The starting design was an antibody Fv directed at an Xre family antitoxin from Eubacteriales. Its heavy chain lay over a target loop and the flanking helix ends, while its light chain reached across to a second loop and the helix beyond it. All structures and outcomes described here were computed by a model, and none was measured.

Target sequence: MTDGAALRDWIKSRGFTLKYVSGCLGITPQGLWKKLDGETEFKASEIATFVATLGMSTQVRDTIFFKQNVELKSTNKIEED

Starting design: VH: QVQLQQSDAELVKPGASVKISCKASGYTFTDFPIHWAKQKPEQGLEWIGYIDPDEGDTKYNEKFKGKATLTADKSSSTAYMQLNSLTSEDSAVYFCKRNHKGHWGQGTTLTVSS VL: DIQMTQSPASLSVSVGETVTITCRASENILDELAWYQQKQGKSPQLLVYAASRLQDGVPSRFSGSGSGTQYSLKINSLQSEDFGSYYCQHDLNLPYTFGGGTRLEIK

Backbone model:
């Protein structure tokens, strides 16, 4: 679940406007606002753009987009075919 | 080429106000916030605040609330910082900067002297 | 407020030496740390962002490292143009504080 407030703060502190970021993601500013408000989710490709194009650290990426769901992964071991 | 050109040095009396300008060129002004920083001689840097020139919103270091006012003019691609109720503690070099790729203005020296 | 403690405050070294400058944050800053170089009478210039990413055009003798609360800037084989002041800054949350700086001088 995305921490939209933290992401908005990161965008501004890193030195971008929401207009600029929405262009980098290939979405409208209104589309970005919906994702920040939690109405829609960020796509994997959009999250990758924050790291690759916008310079987000992987630590901030994990904190903003992937808060503490590691336990679900460890309980879902996959059986071999 | 990205450039942030700041206004000339100021010599002012205590109690006055000053407005420092930062003219941006070489990029789309509304794509990036303008940040401001203070540096006193032989001392560290202090972050003052930023203005988002697209939305017009500002954020301030609490230390500078009431001291600094940040504005921007889209039509001239210029950001401004007004400093009020000046004292000798406000004597410093003030920088504007664009955090993206680390572009800084050349600095504006403010001297507050009676 | 997150405080940034930078050390040493000054350093006197010779050309060709290797130098390490450290910056400690009072809380985890999640690698949201920049390093700046400032030469006398000039504005700061970005060297490293996101703790370890080298800004374009910065010589490879500069490198950033660290995580959590402890970060370092390393300068291998110092050149004469590397003398000046160095600052770290976090930009995780408001206010975006700077370290106190390190003055690097010729021995």
């Amino acid at each position: 679940m995305t921490d939209g407030a933290a992401l908005r703060d990161w965008i501004k502190s890193r030195g971008f406007t929401l207009k600029y970021v929405s262009g980098c993601l290939g979405i409208t500013p209104q589309g970005l606002w919906k994702k920040l408000d939690g109405e829609t989710e960020f796509k994997a490709s959009e999250i990758a753009t924050f790291v690759a194009t916008l310079g987000m650290s992987t630590q901030v990426r994990d904190t903003i987009f992937f808060k503490q769901n590691v336990e679900l992964k460890s309980t879902n071991k996959i059986e071999e075919d | 080429q990205v450039q942030l050109q700041q206004s000339d040095a100021e010599l002012v009396k205590p109690g006055a106000s000053v407005k420092i300008s930062c003219k941006a060129s070489g990029y789309t002004f509304t794509d990036f916030p303008i940040h401001w920083a203070k540096q006193k001689p032989e001392q560290g840097l202090e972050w003052i605040g930023y203005i988002d020139p697209d939305e017009g919103d500002t954020k301030y270091n609490e230390k500078f609330k009431g001291k600094a006012t940040l504005t921007a003019d889209k039509s001239s691609s210029t950001a401004y910082m007004q400093l009020n109720s000046l004292t000798s503690e406000d004597s410093a070099v003030y920088f504007c900067k664009r955090n993206h790729k680390g572009h800084w203005g050349q600095g504006t020296t403010l001297t507050v002297s009676s | 407020d997150i405080q940034m403690t930078q050390s040493p405050a000054s350093l006197s070294v010779s050309v060709g030496e290797t130098v390490t400058i450290t910056c400690r944050a009072s809380e985890n800053i999640l690698d949201e740390l920049a390093w700046y170089q400032q030469k006398q009478g000039k504005s700061p210039q970005l060297l490293v962002y996101a703790a370890s990413r080298l800004q374009d055009g910065v010589p490879s003798r500069f490198s950033g490292s660290g995580s959590g609360t402890q970060y370092s800037l390393k300068i291998n084989s110092l050149q004469s143009e590397d003398f000046g002041s160095y600052y770290c800054q976090h930009d995780l949350n408001l206010p975006y504080t700077f370290g106190g700086g390190t003055r690097l001088e010729i021995k």

Numbering is sequential along each chain rather than by an antibody scheme. Binder residues are marked heavy or light, and unmarked residues belong to the target.

At the start, heavy Thr30 and Asp31 hydrogen-bonded to Thr17, and heavy Phe32 rested against Phe16 and Tyr20. Heavy Asp52, Glu55 and Asp57 formed salt bridges with Lys12. Light Glu32 hydrogen-bonded to Trp10 and Ser57, and light Arg53 to the backbone of Val51 and Met56. This design served as the current lead until a mutant surpassed it.

Heavy Asp54Glu with light Tyr49Trp was predicted to diminish binding. In CDR-H2, the aspartate had fitted against Thr17 and Lys19, whereas the longer glutamate only grazed Lys19. The framework tryptophan lay on Gly55 instead of Arg14, and heavy Glu55 lost its salt bridges. Either enlargement may have disturbed the fit.

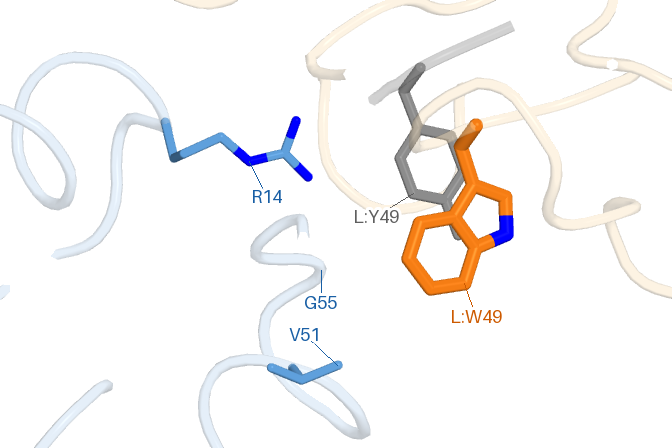
Light Tyr49Trp near Arg14, Val51 and Gly55, with the old side chain gray, the new one orange and target residues blue. Dashes in these pictures mark polar contacts in a single prediction; the text goes by what most predictions agree on, which may be fewer bonds.

For heavy Pro33Ser with light Asp91Glu, predicted affinity rose. In CDR-H1, the proline had rested on Gly15 and Phe16. Serine, which has the amide hydrogen that proline lacks, made a backbone-to-backbone hydrogen bond with Gly15. In CDR-L3, the longer acid exchanged a backbone bond to Ser13 for a salt bridge with Arg14. Either could explain the gain, and both were carried forward.

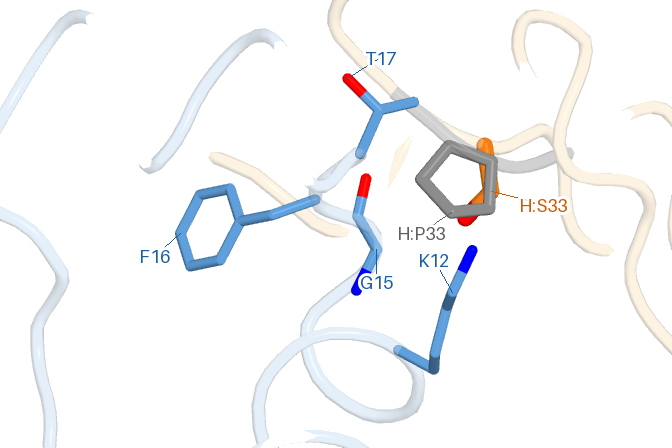
Heavy Pro33Ser beside Lys12, Gly15, Phe16 and Thr17.

Heavy Ser33His with heavy His100Ile was computed to be strongly unfavorable. The isoleucine in CDR-H3 still met Phe16. The new histidine kept the Gly15 bond but also pressed on Lys12, which lost its salt bridges to heavy Asp52 and Glu55. The ring may have crowded this site.

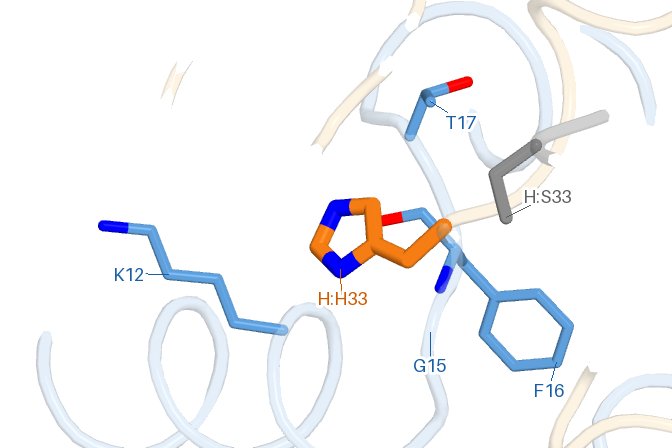
Heavy Ser33His beside Lys12, Gly15, Phe16 and Thr17.

Light Asp31Gly with light Tyr96Leu was predicted to boost binding. Both replacements reduced direct contact, with Gln59 from CDR-L1 and with Ser13 from CDR-L3, respectively. However, light Glu32 now leaned on Trp10 and light Leu92 gained a backbone bond to Ser13, suggesting that less bulk let neighbors settle closer. This mutant became the current lead.

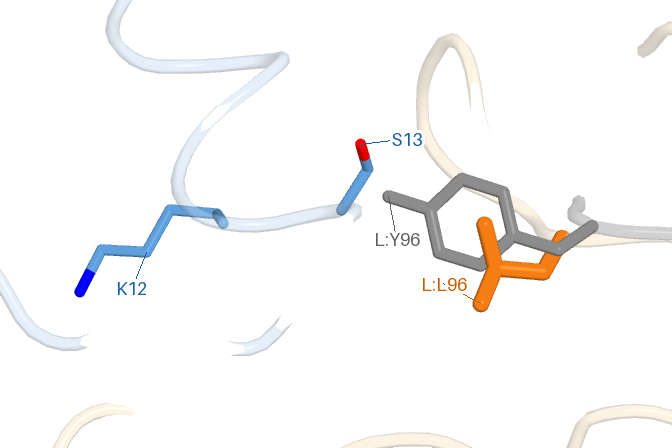
Light Tyr96Leu near Lys12 and Ser13.

With heavy Glu55Pro and the reversion light Leu96Tyr, predicted affinity fell sharply. Proline gave up the glutamate's salt bridges to Arg8 and Lys12, while the tyrosine, like the leucine, only brushed Ser13. Heavy Thr30 and Asp31 also lost polar contacts at Thr17 or Lys19. A distorted CDR-H2 or the restored bulk could have shifted the heavy chain.

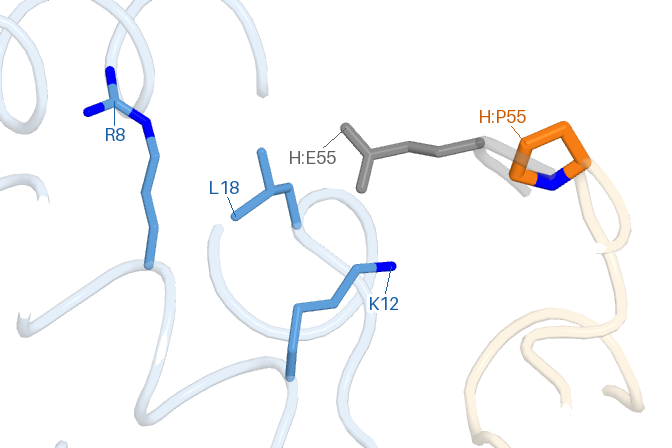
Heavy Glu55Pro near Arg8, Lys12 and Leu18.

Light Leu30Gly with light Asn93Ser left predicted affinity about the same, and the current lead was retained. Glycine kept the backbone bond to Ser57 but shed the leucine's contacts with Gln59, Val60 and Thr63. Backbone bonding to Ser13 moved from light Glu91 and Leu92 to light Ser93 and Leu94. The leucine side chain therefore seemed dispensable, unless the two replacements offset each other.

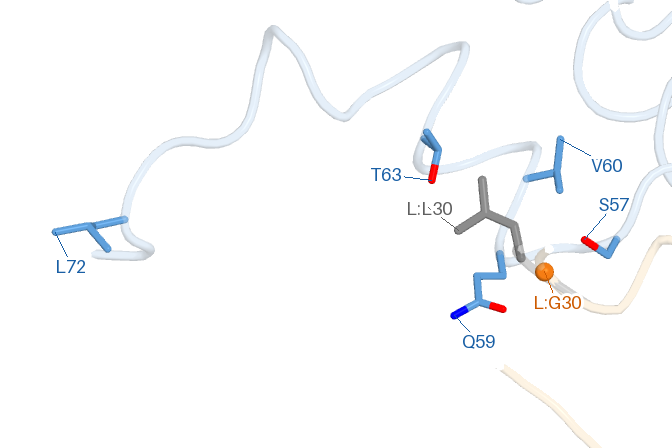
Light Leu30Gly near Ser57, Gln59, Val60, Thr63 and Leu72.

Heavy Thr30Arg with light Asn93Lys was computed to be roughly neutral and was not kept. Arginine preserved the backbone bond to Thr17 but lost the threonine's hydrogen bond to Lys19. The lysine merely skimmed Asp9 and Ser13, and backbone bonding to Ser13 shifted to light Leu94. Both positions appeared tolerant.

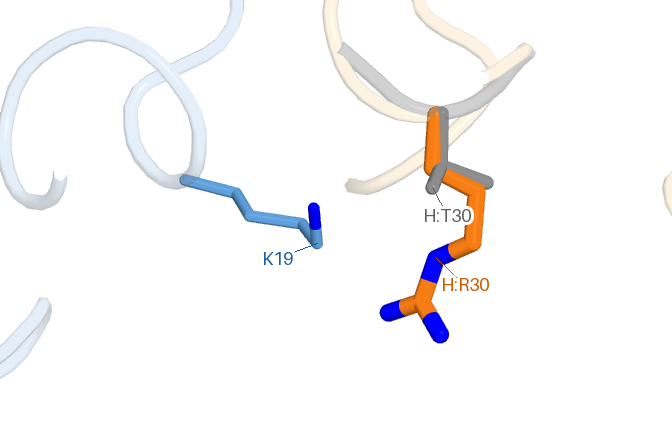
Heavy Thr30Arg next to Lys19.

Predicted affinity was lower for heavy Asp31Ile with light Glu32His. Isoleucine retained the Thr17 bonds and the Tyr20 contact, but not the salt bridge that the aspartate made to Lys19 in the current lead. Histidine still bonded to Trp10, but lost the glutamate's bonds to Ser57 and its salt bridge with Arg14. Removing acids that faced basic residues plausibly explained the decline.

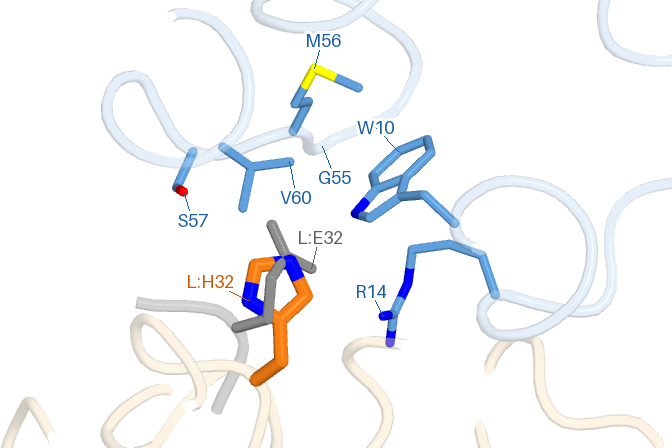
Light Glu32His among Trp10, Arg14, Gly55, Met56, Ser57 and Val60.

Heavy Phe32Pro with light Glu32Leu was predicted to diminish binding severely. The complex could not be modelled with confidence, so the new contacts were unknown. Proline removed the ring that had lain against Phe16 and Tyr20, and a leucine side chain cannot supply the glutamate's polar bonds to Trp10, Arg14 and Ser57. Either loss might have sufficed.

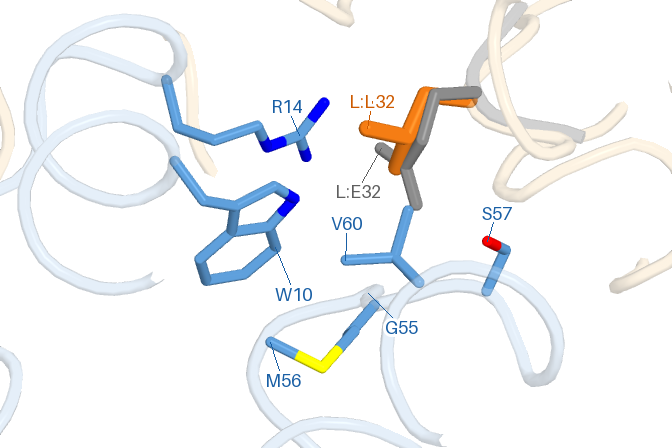
Light Glu32Leu with Trp10, Arg14, Gly55, Met56, Ser57 and Val60.

Heavy Asp31Gly with heavy Asp52Glu was computed to be unfavorable. Glycine held the backbone bonds to Thr17 but lost Lys19 and Tyr20, and the glutamate stayed on Thr17 without the aspartate's salt bridge to Lys12. Heavy Thr30 and Asp54 also let go of Lys19, hinting that this edge of the interface had loosened.

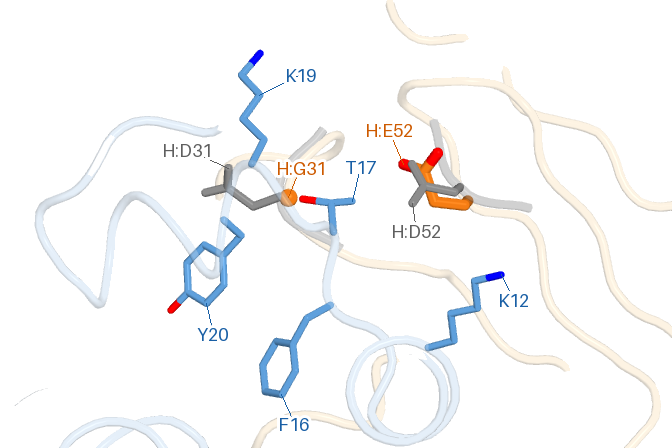
Heavy Asp31Gly and Asp52Glu near Lys12, Phe16, Thr17, Lys19 and Tyr20.

When heavy Tyr50Ile was combined with heavy Glu55Val, predicted affinity fell. The tyrosine had lain against Lys12, which isoleucine scarcely reached, and valine forfeited the salt bridges to Arg8 and Lys12. Heavy Asp52 and Asp54 also left Thr17, so the branched, nonpolar side chains may have unseated CDR-H2.

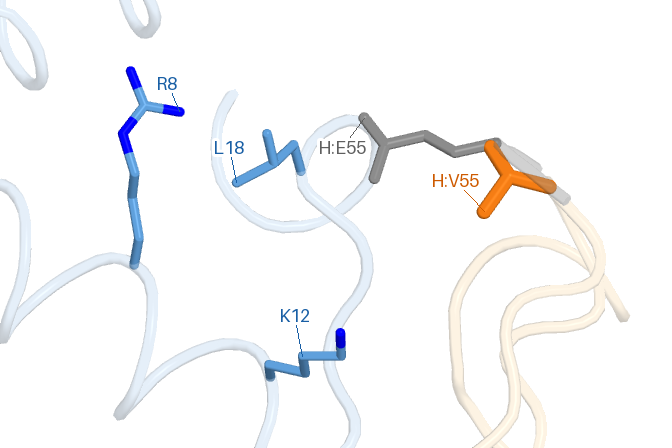
Heavy Glu55Val near Arg8, Lys12 and Leu18.

Heavy Tyr50Ser with light Leu96Gly gave a higher predicted affinity. Neither small residue made lasting contact with the target, and Lys12 lost its salt bridges to heavy Asp52, Glu55 and Asp57. Instead, light Leu94 settled against Lys12, light Asn93 made a backbone bond to Ser13, and light Glu32 lay closer against Ser57. The freed space apparently let the light chain fit better, and the Lys12 salt bridges were evidently not essential. Both replacements entered the current lead.

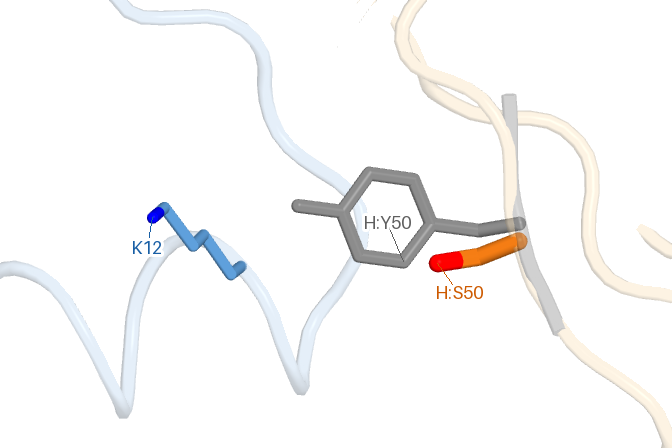
Heavy Tyr50Ser next to Lys12.

Heavy His35Asp with light Arg53Tyr was computed to be highly unfavorable. The histidine had only grazed Lys12, Ser13 and Gly15, and aspartate held no contact. In CDR-L2, tyrosine lost the arginine's hydrogen bonds to the Val51 and Met56 backbone, and neighboring light chain contacts with Gly55 and Ser57 vanished. Arginine suits the exposed carbonyls at a helix end and may have anchored this side.

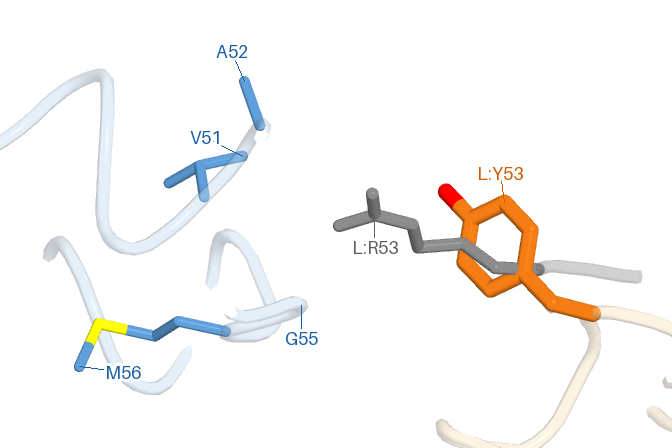
Light Arg53Tyr near Val51, Ala52, Gly55 and Met56.

Predicted affinity was far lower with heavy Ser33Thr and heavy His35Tyr. Threonine reproduced the serine's Gly15 contacts, and tyrosine added hydrogen bonds to the backbone of Lys12, Ser13 and Gly15. Heavy Asp52 lost Thr17 and heavy Asp54 lost Lys19. These contacts did not readily explain so large a fall, although crowding was possible.

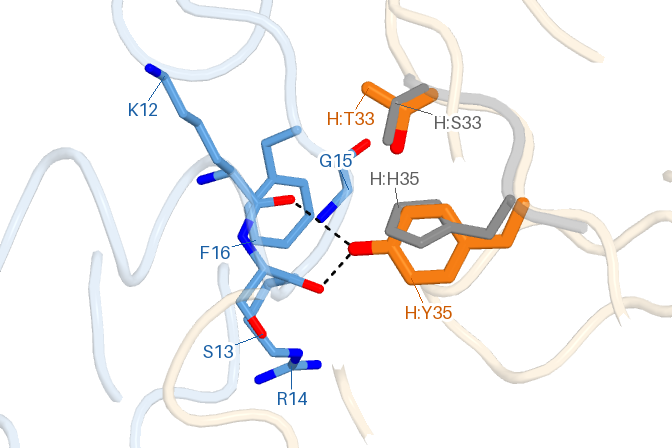
Heavy Ser33Thr and His35Tyr along Lys12, Ser13, Arg14, Gly15 and Phe16.

Heavy Phe32Leu with heavy Ser33Tyr was predicted to diminish binding greatly. Leucine still met Phe16 and Tyr20. Tyrosine kept the backbone-to-backbone bond with Gly15 and spread over Lys12, Phe16 and Thr17, while heavy Thr30, Asp52 and Asp54 lost their hold on Thr17. The large ring probably displaced these neighbors.

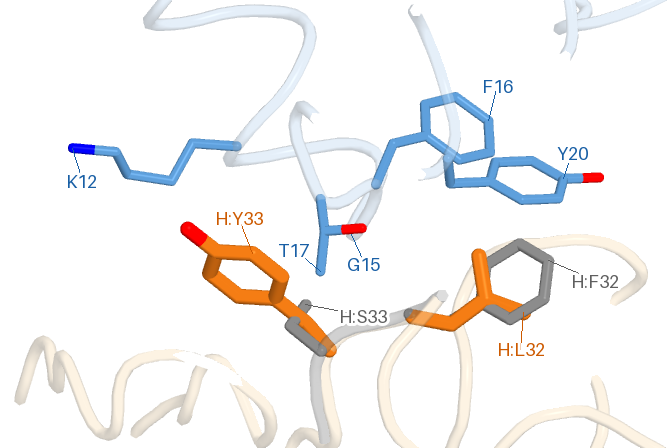
Heavy Ser33Tyr and Phe32Leu near Lys12, Gly15, Phe16, Thr17 and Tyr20.

The best design overall carried heavy Pro33Ser and Tyr50Ser with light Asp31Gly, Asp91Glu and Tyr96Gly. Its predicted affinity was far higher than that of the starting design, and its interface was modelled with confidence.

Final design: VH: QVQLQQSDAELVKPGASVKISCKASGYTFTDFSIHWAKQKPEQGLEWIGSIDPDEGDTKYNEKFKGKATLTADKSSSTAYMQLNSLTSEDSAVYFCKRNHKGHWGQGTTLTVSS VL: DIQMTQSPASLSVSVGETVTITCRASENILGELAWYQQKQGKSPQLLVYAASRLQDGVPSRFSGSGSGTQYSLKINSLQSEDFGSYYCQHELNLPGTFGGGTRLEIK

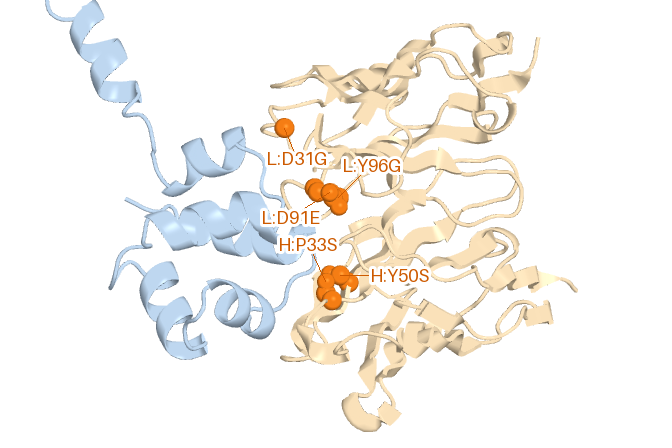
The whole final complex, with the target pale blue, the binder pale orange and side chains that differ from the start as orange spheres.

Because replacements came in pairs, individual preferences remain inferences. On the heavy chain, the predictions favored backbone bonding from residues 30 to 33 to Gly15 and Thr17, an acid at 31 facing Lys19, phenylalanine at 32 against Phe16 and Tyr20, serine at 33, and short acids at 52 and 54 beside Thr17. On the light chain, they favored glutamate at 32 for Trp10 and Ser57, glutamate at 91 for Arg14, and arginine at 53 for the Val51 and Met56 backbone. Small residues at heavy 50 and light 31 and 96 accompanied gains, whereas heavy 30 and light 30 and 93 tolerated change. The predictions argued against anything larger than serine at heavy 33, aspartate or tyrosine for heavy His35, proline or valine for heavy Glu55, and removing the acids at heavy 31 or light 32.